Client: The target is 3-dehydroquinate dehydratase from Thalassospira, with this sequence: MKFAFIPVQERGQVDRLLENVARRLIAEGANLAGVVQVNAEREGARHCDMLVQVLPNGAQFDISQKLGNESRGCRLDVAALEEAVAAVGVSLENRPDIDLLVINKFGKHEAQGRGFRDLIAQMLMRDVPVLLGVNPLNRAAFDAFSGGEATELAADEDSIYFWCNEYRLQAV

The starting design is a 64-residue minibinder: MRRNKPFTAEKAIRYLKENYGYEPSEEFYRKLKKAKEEGLFQAYILLRRFIREKVGVNIAEVYR

Co-folded model of the target and the binder:
């Protein structure tokens, strides 16, 4: 099972790494699916913009809550997240050969059995490689989900890229 | 080109019996039942590990 995660230590760091690696792989002709966070910032804005884009060039979804003056800090818009999940699901129906699924993170919603959790599982059971970020707060839930079968990667673009591309090089 | 068939625990167990003559224990069947209650993926992980440990093959070979 080719499954890897990157521990999220700083806001935006892993999101930027995943976006950069995904763009490199797509530019090289890899057939990617999933989502990356495209406007991640290293320092938090008050609303913590969480804009995800369906790979390779699909729709964008704002999965952060926008609840007027009552909304403060980083809160997930669960309905918007589920819309992004559905969009990824639809995109997969028209693409028979996926090289890699990238999910921006295994978060609280996935820890609760929702969001991308089932899609991640389905792709892994179909022998599609999966790469995602894991926040330390959700690490225990992620370890239970993965059964300890996921590889930890350093937050280093070249290390992540090498892992993603390893079997593509062998197929040439 | 991936032509992945849906995972079923029954197919994986049949594969072990038919190709290796291996019958899982009652303890394993209890673990499998508990894993299925958690979800299909949890059953998949258990069977993947079991097949690798007992006969040394990747579970993907079961679903070719």
């Amino acid at each position: 099972m080719k499954f890897a995660f990157i521990p999220v230590q700083e806001r935006g760091q892993v999101d930027r790494l995943l976006e950069n690696v995904a763009r490199r792989l797509i530019a090289e002709g890899a057939n990617l699916a999933g989502v990356v966070q495209v406007n991640a910032e290293r320092e938090g804005a008050r609303h913590c913009d969480m804009l995800v884009q369906v790979l390779p060039n699909g729709a964008q979804f704002d999965i952060s809550q926008k609840l007027g003056n009552e909304s403060r800090g980083c809160r997930l818009d669960v309905a918007a997240l589920e819309e992004a999940v559905a969009a990824v699901g639809v995109s997969l129906e028209n693409r028979p050969d996926i090289d890699l699924l990238v999910i921006n993170k295994f978060g609280k919603h996935e820890a609760q059995g929702r969001g991308f959790r089932d899609l991640i599982a389905q792709m892994l059971m179909r022998d599609v490689p999966v790469l995602l970020g894991v926040n330390p707060l959700n690490r225990a839930a992620f370890d239970a989900f993965s059964g300890g079968e996921a590889t930890e990667l350093a937050a280093d673009e070249d290390s992540i890229y090498f892992w993603c591309n390893e079997y593509r090089l062998q197929a040439v | 080109m991936r032509r992945n068939k849906p995972f079923t625990a029954e197919k994986a167990i049949r594969y072990l019996k038919e190709n290796y003559g291996y019958e899982p224990s009652e303890e394993f069947y209890r673990k499998l039942k508990k894993a299925k209650e958690e979800g299909l993926f949890q059953a998949y992980i258990l069977l993947r590990r079991f097949i690798r440990e007992k006969v040394g093959v990747n579970i993907a070979e079961v679903y070719r």

How does it sit on the target?

Consultant: Mostly through its third helix. There, Phe41 lies against the target's Met1, Ala121, Leu124, Met125 and Phe145. The binder's Leu40 and Tyr44 also touch target Met125, and its Ile45 meets target Ser146 and Gly147. Its Arg48, Arg49 and Arg52 form salt bridges with target Glu149, while its Asn4, in a loop, rests on target Arg126. All structures and binding outcomes here are computed, not measured.

Client: What does the first round's substitution, binder Arg3 to Val, do?

Consultant: It is predicted to be tolerated. Arginine at this loop position has no steady partner, and valine touches target Asp127 to no evident benefit. The template, meaning the best design so far, remains the starting one.

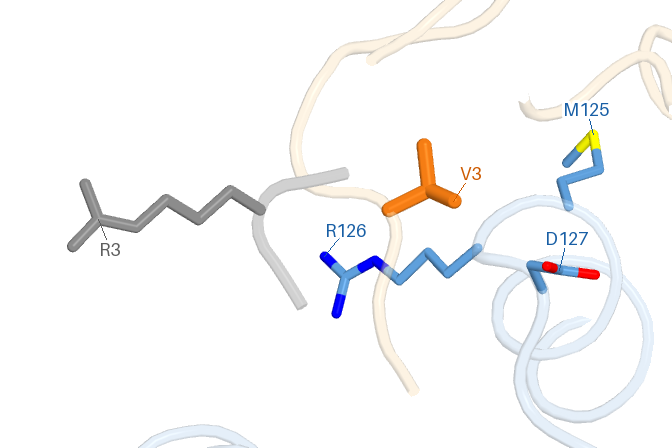
Arg3 to Val near target Met125, Arg126 and Asp127, with the old binder laid onto the new pose, the old side chain gray, the new orange and the target's residues blue. In every panel, a dashed line is a polar contact in that particular model; the text goes by what most predictions agree on, which may be fewer bonds.

Client: And Phe41 to Val with Ile45 to Thr?

Consultant: That is a large predicted loss, leaving no reliable placement for the binder. Valine probably cannot fill the ring's hydrophobic site, and threonine offers less nonpolar surface to target Ser146 and Gly147. Either could be responsible.

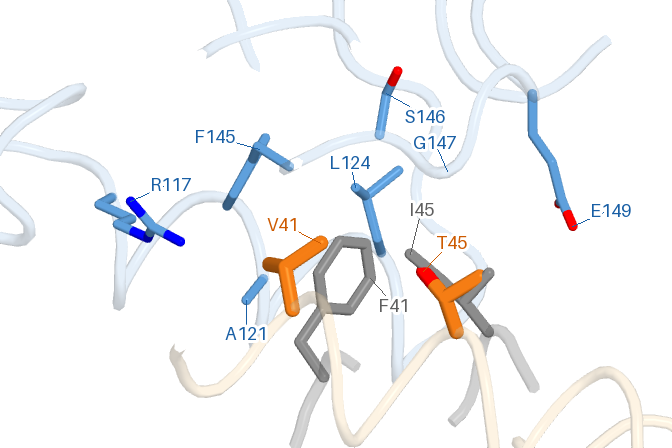
Phe41 to Val and Ile45 to Thr, with target Ala121, Leu124, Phe145, Ser146 and Gly147.

Client: What about Asn4 to Pro and Leu40 to Pro?

Consultant: The pair comes out behind in the prediction, and its position on the target is uncertain. Proline lacks a backbone NH, so it may disturb the third helix beside target Met125, or it may constrain the loop at target Arg126.

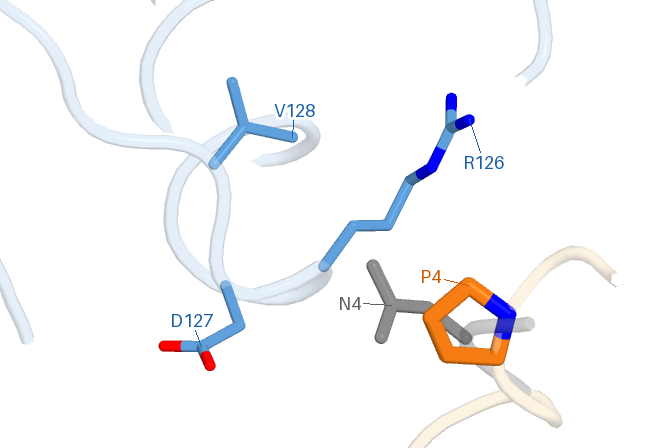
Asn4 to Pro beside target Arg126, Asp127 and Val128.

Client: How do Tyr44 to Arg and Ile45 to Val fare?

Consultant: They are predicted to destabilize the complex severely, and no clear binding mode emerges. A charge replaces the ring on target Met125 while the neighboring side chain shortens, plausibly weakening the helix's nonpolar face.

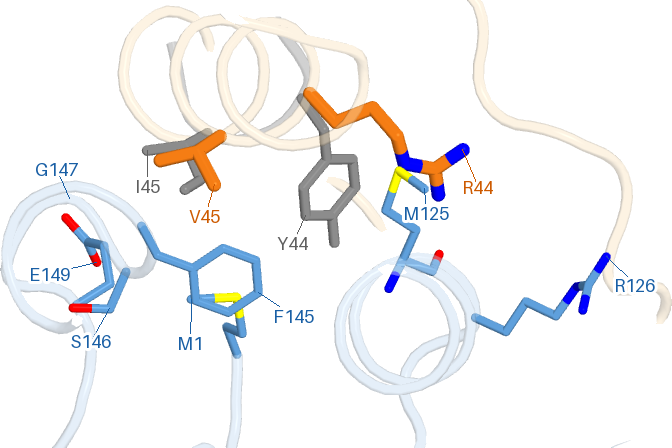
Tyr44 to Arg and Ile45 to Val, laid onto the earlier pose, near target Met1, Met125, Ser146 and Gly147.

Client: And Gln42 to Val with Arg48 to Thr?

Consultant: This round falls far behind in the prediction. In the template's third helix, Gln42 only grazes target Arg117 and Phe145, whereas Arg48 reaches target Met1 and Glu149. Threonine may be too short for that, and both new residues are beta-branched, which helices disfavor. Without a dependable pose, these remain guesses.

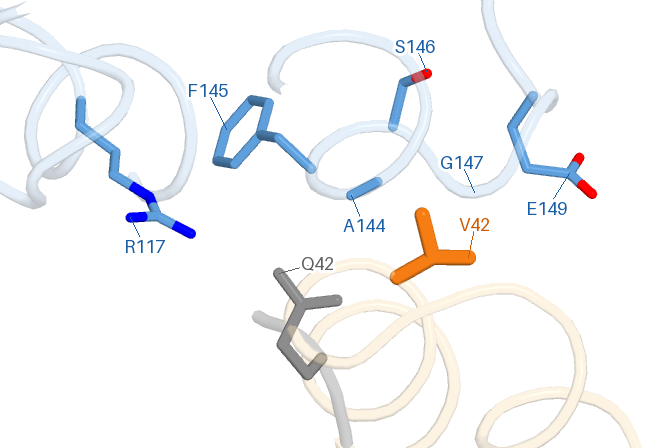
Gln42 to Val, with target Arg117 and Phe145.

Client: What happens with Asn4 to Thr and Lys36 to Glu?

Consultant: They come out about level in the prediction, so neither is kept. Thr4 hydrogen-bonds to the backbone of target Arg126, where asparagine simply rested, and binder Ala60 gains contact with target Asp127. Position 36, in the second helix, has no steady target contact either way. Added contacts need not improve a design.

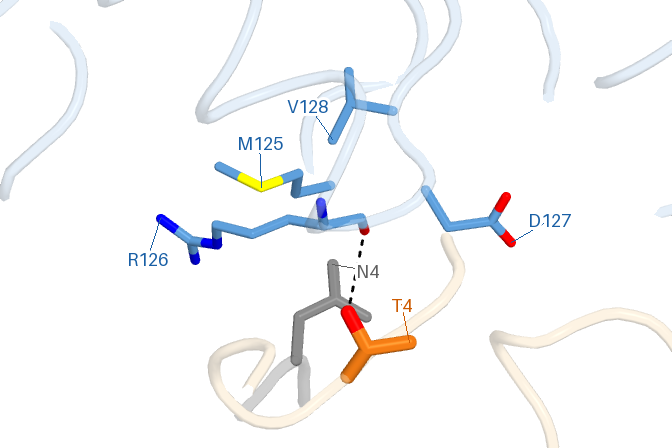
Asn4 to Thr near target Arg126 and Asp127.

Client: And Leu40 to Arg alone?

Consultant: It is predicted to be damaging. Both side chains touch target Met125, so the contacts alone don't explain it. Presumably leucine is a better partner for nonpolar methionine than a flexible, charged residue is.

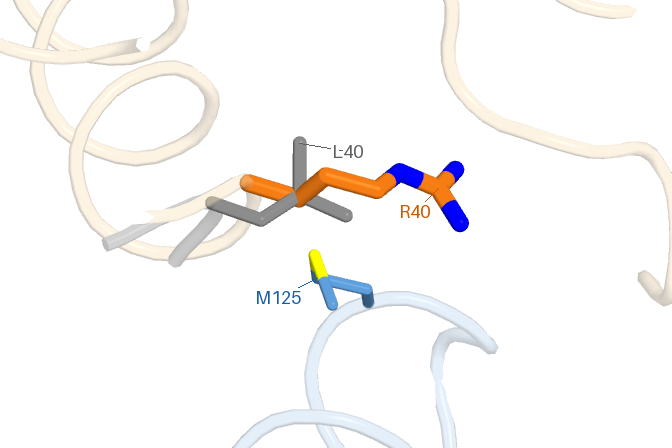
Leu40 to Arg beside target Met125.

Client: What of Phe41 to His with Ala60 to Val?

Consultant: The predicted loss is large, and the binder finds no settled position. Histidine is smaller and more polar, probably a poor match for target Leu124, Met125 and Phe145. Ala60, in the binder's fourth helix, only brushes target Asp127, but its substitution could contribute.

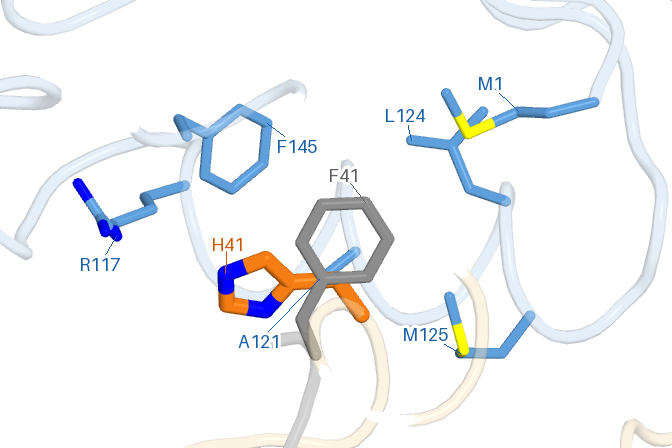
Phe41 to His among target Met1, Ala121, Leu124, Met125 and Phe145.

Client: How about Asn4 to Glu and Phe7 to Val?

Consultant: Together they are predicted to be very damaging, with no trustworthy pose. The template's Asn4 touches target Arg126 and its Phe7 hardly reaches target Met125, so the contacts explain little. Perhaps the loop's shape depends on these residues.

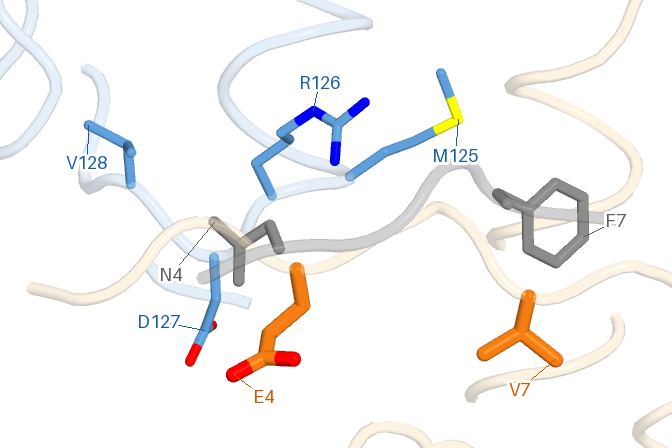
Asn4 to Glu and Phe7 to Val, with target Met125 through Val128.

Client: And Asn4 to Phe with Ile45 to Pro?

Consultant: That variant lands far behind in the prediction and cannot be placed with confidence. Proline may distort the third helix where isoleucine met target Ser146 and Gly147, though a bulky ring beside target Arg126 could also matter.

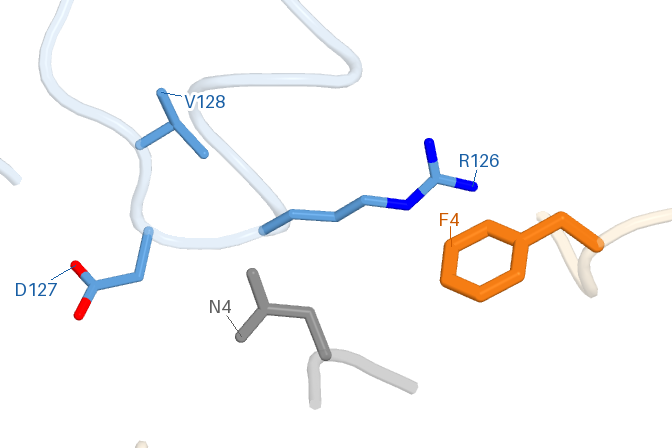
Asn4 to Phe, laid onto the earlier pose, near target Arg126, Asp127 and Val128.

Client: What do Tyr20 to His and Leu40 to Gly give?

Consultant: A predicted loss. Position 20, in the first helix, has no steady target contact before or after. Gly40 gives up most of leucine's contact with target Met125 and may loosen its helix, making it the likelier cause, though this round doesn't isolate it.

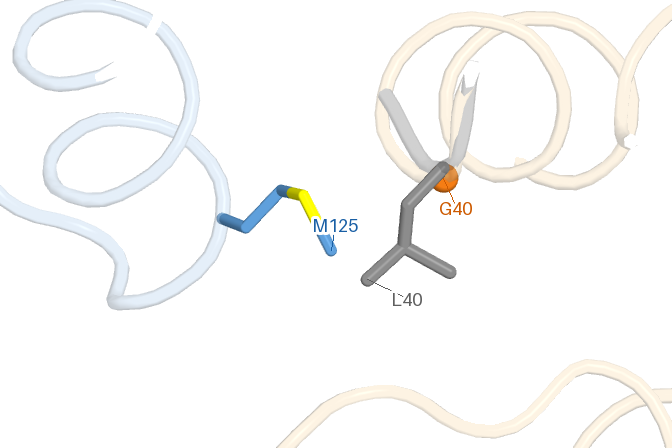
Leu40 to Gly beside target Met125.

Client: And Tyr44 to Leu by itself?

Consultant: It is predicted to destabilize the complex greatly, leaving no convincing pose. Being hydrophobic is apparently not enough beside target Met125; tyrosine's flat ring, its reach or its hydroxyl seems to matter.

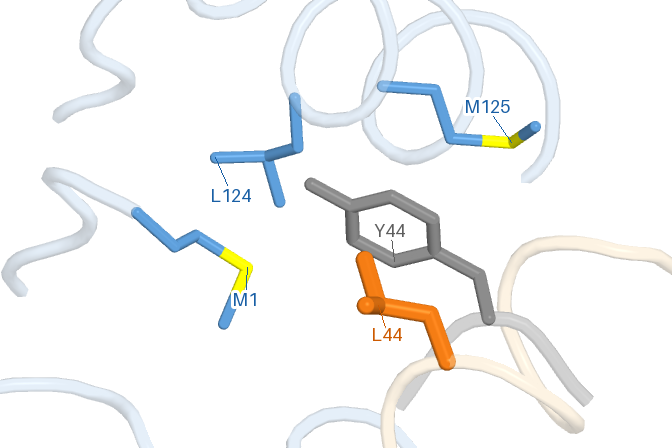
Tyr44 to Leu, with target Met1, Leu124 and Met125.

Client: What about Arg48 to Tyr?

Consultant: It comes out ahead in the prediction and becomes the template. The salt bridge to target Glu149 goes, but tyrosine lies against that residue and target Met1, and hydrogen-bonds to the latter's backbone. Nearby, binder Tyr44 gains contact with target Met1 and a hydrogen bond to target Leu124's backbone. Binder Arg49 now also packs against target Glu149, while binder Phe41 loses target Met1. With other arginines already pairing with that glutamate, a hydrogen-bonding ring may be worth more than another charge.

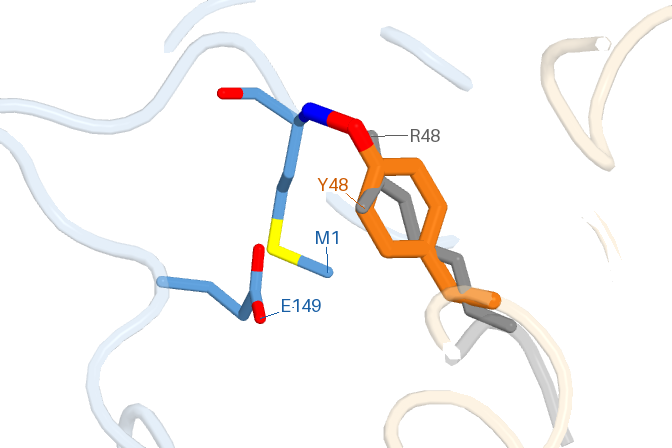
Arg48 to Tyr, with target Met1 and Glu149.

Client: On that template, how do Arg49 to Lys and Asn58 to Asp fare?

Consultant: They bring a large predicted gain, and both join Tyr48 in the template. Lys49 keeps the hydrogen bond to target Gly147's backbone and the packing against target Glu149, but loses the salt bridge. In a binder loop, Asp58 puts a like charge near target Asp127, which asparagine only grazed. Neither change looks helpful locally. However, binder Asn4 gains a backbone-to-backbone hydrogen bond with target Arg126 and contact with target Asp127, so the binder may seat better overall. Neither substitution can take the credit alone.

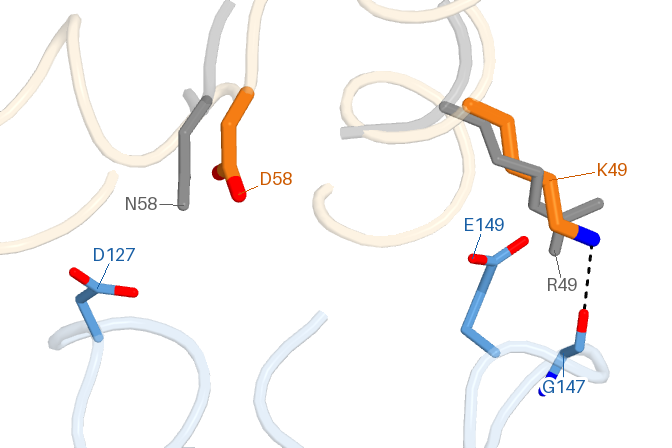
Arg49 to Lys and Asn58 to Asp, with target Asp127, Gly147 and Glu149.

Client: And Phe7 to Tyr with Arg64 to Asp?

Consultant: These loop substitutions are predicted to be highly damaging. Tyr7 touches target Met125, as Phe7 does in the current template, but Asp64 loses arginine's salt bridge to target Asp127. The binder shifts, and its Asn4 lets go of target Arg126 and Asp127. The charge reversal may remove an anchor, although the added hydroxyl could share the blame.

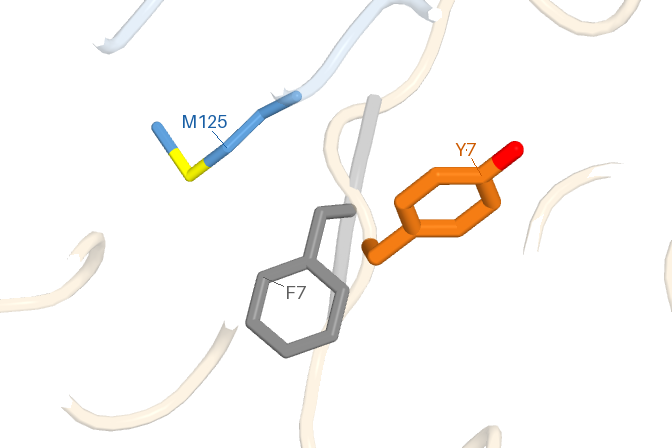
Phe7 to Tyr beside target Met125.

Client: What about Leu40 to Val and Tyr44 to Glu?

Consultant: The prediction puts them far behind the template, with no well-defined pose. Both original residues cover target Met125, and Tyr44 also touches target Met1. A shorter side chain and a carboxylate probably suit those methionines poorly.

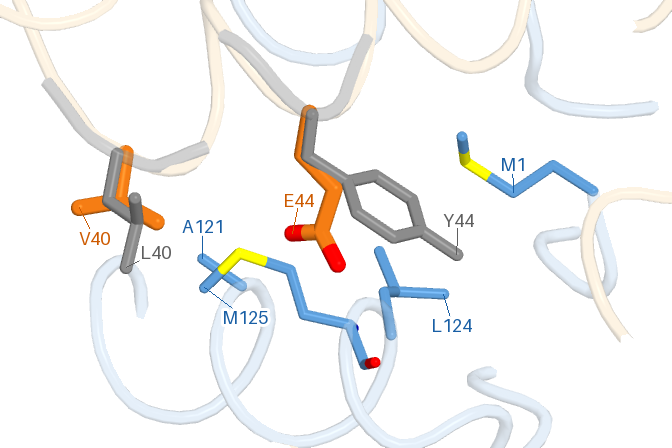
Leu40 to Val and Tyr44 to Glu, laid onto the earlier pose, near target Met1, Ala121, Leu124 and Met125.

Client: And Tyr44 to Ala with Arg52 to His?

Consultant: A large predicted loss results, and the placement is unresolved. Alanine removes the ring from target Met1 and Met125, while histidine, shorter and mostly neutral, is unlikely to keep the salt bridge to target Glu149.

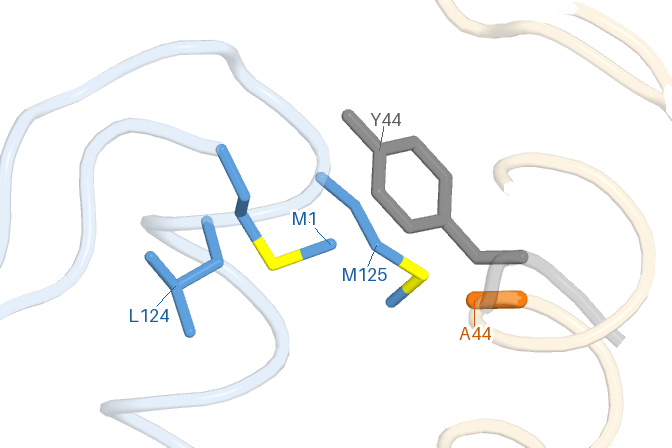
Tyr44 to Ala, laid onto the earlier pose, near target Met1, Leu124 and Met125.

Client: Which design is best overall?

Consultant: The one carrying Arg48 to Tyr, Arg49 to Lys and Asn58 to Asp. It comes out far ahead of the start in the prediction, with a confidently modelled interface. Its sequence is: MRRNKPFTAEKAIRYLKENYGYEPSEEFYRKLKKAKEEGLFQAYILLYKFIREKVGVDIAEVYR

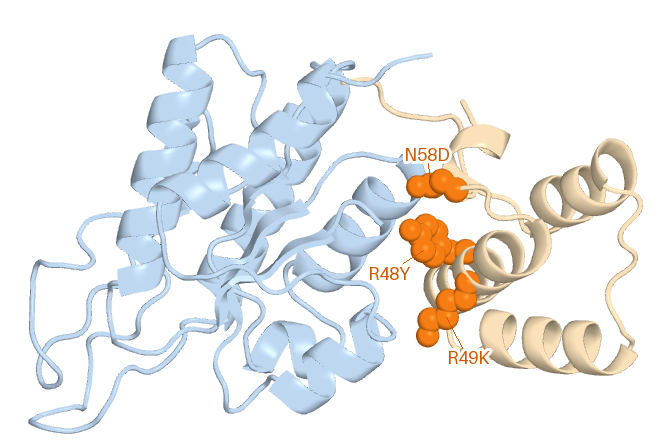
The final complex, with the target pale blue, the binder pale orange and the side chains that differ from the start as orange spheres.

Client: So what does this target want from a binder?

Consultant: The predictions favor a helix with a nonpolar, aromatic face: Leu40 on target Met125, Phe41 against target Ala121, Leu124, Met125 and Phe145, and Tyr44, Ile45 and Tyr48 around target Met1. Single substitutions support leucine at 40 and tyrosine at 44 and 48, while the evidence for 41 and 45 comes only from pairs.

Around that face they favor polar anchors: binder Lys49 at target Gly147's backbone, Arg52 at target Glu149, Asn4 at target Arg126's backbone and Arg64 at target Asp127. Binder Lys49 and Asp58 are supported only together. The predictions argue against shrinking the nonpolar face or putting charge or proline at 40, 44 or 45, and, more tentatively, against reversing the charge at 64.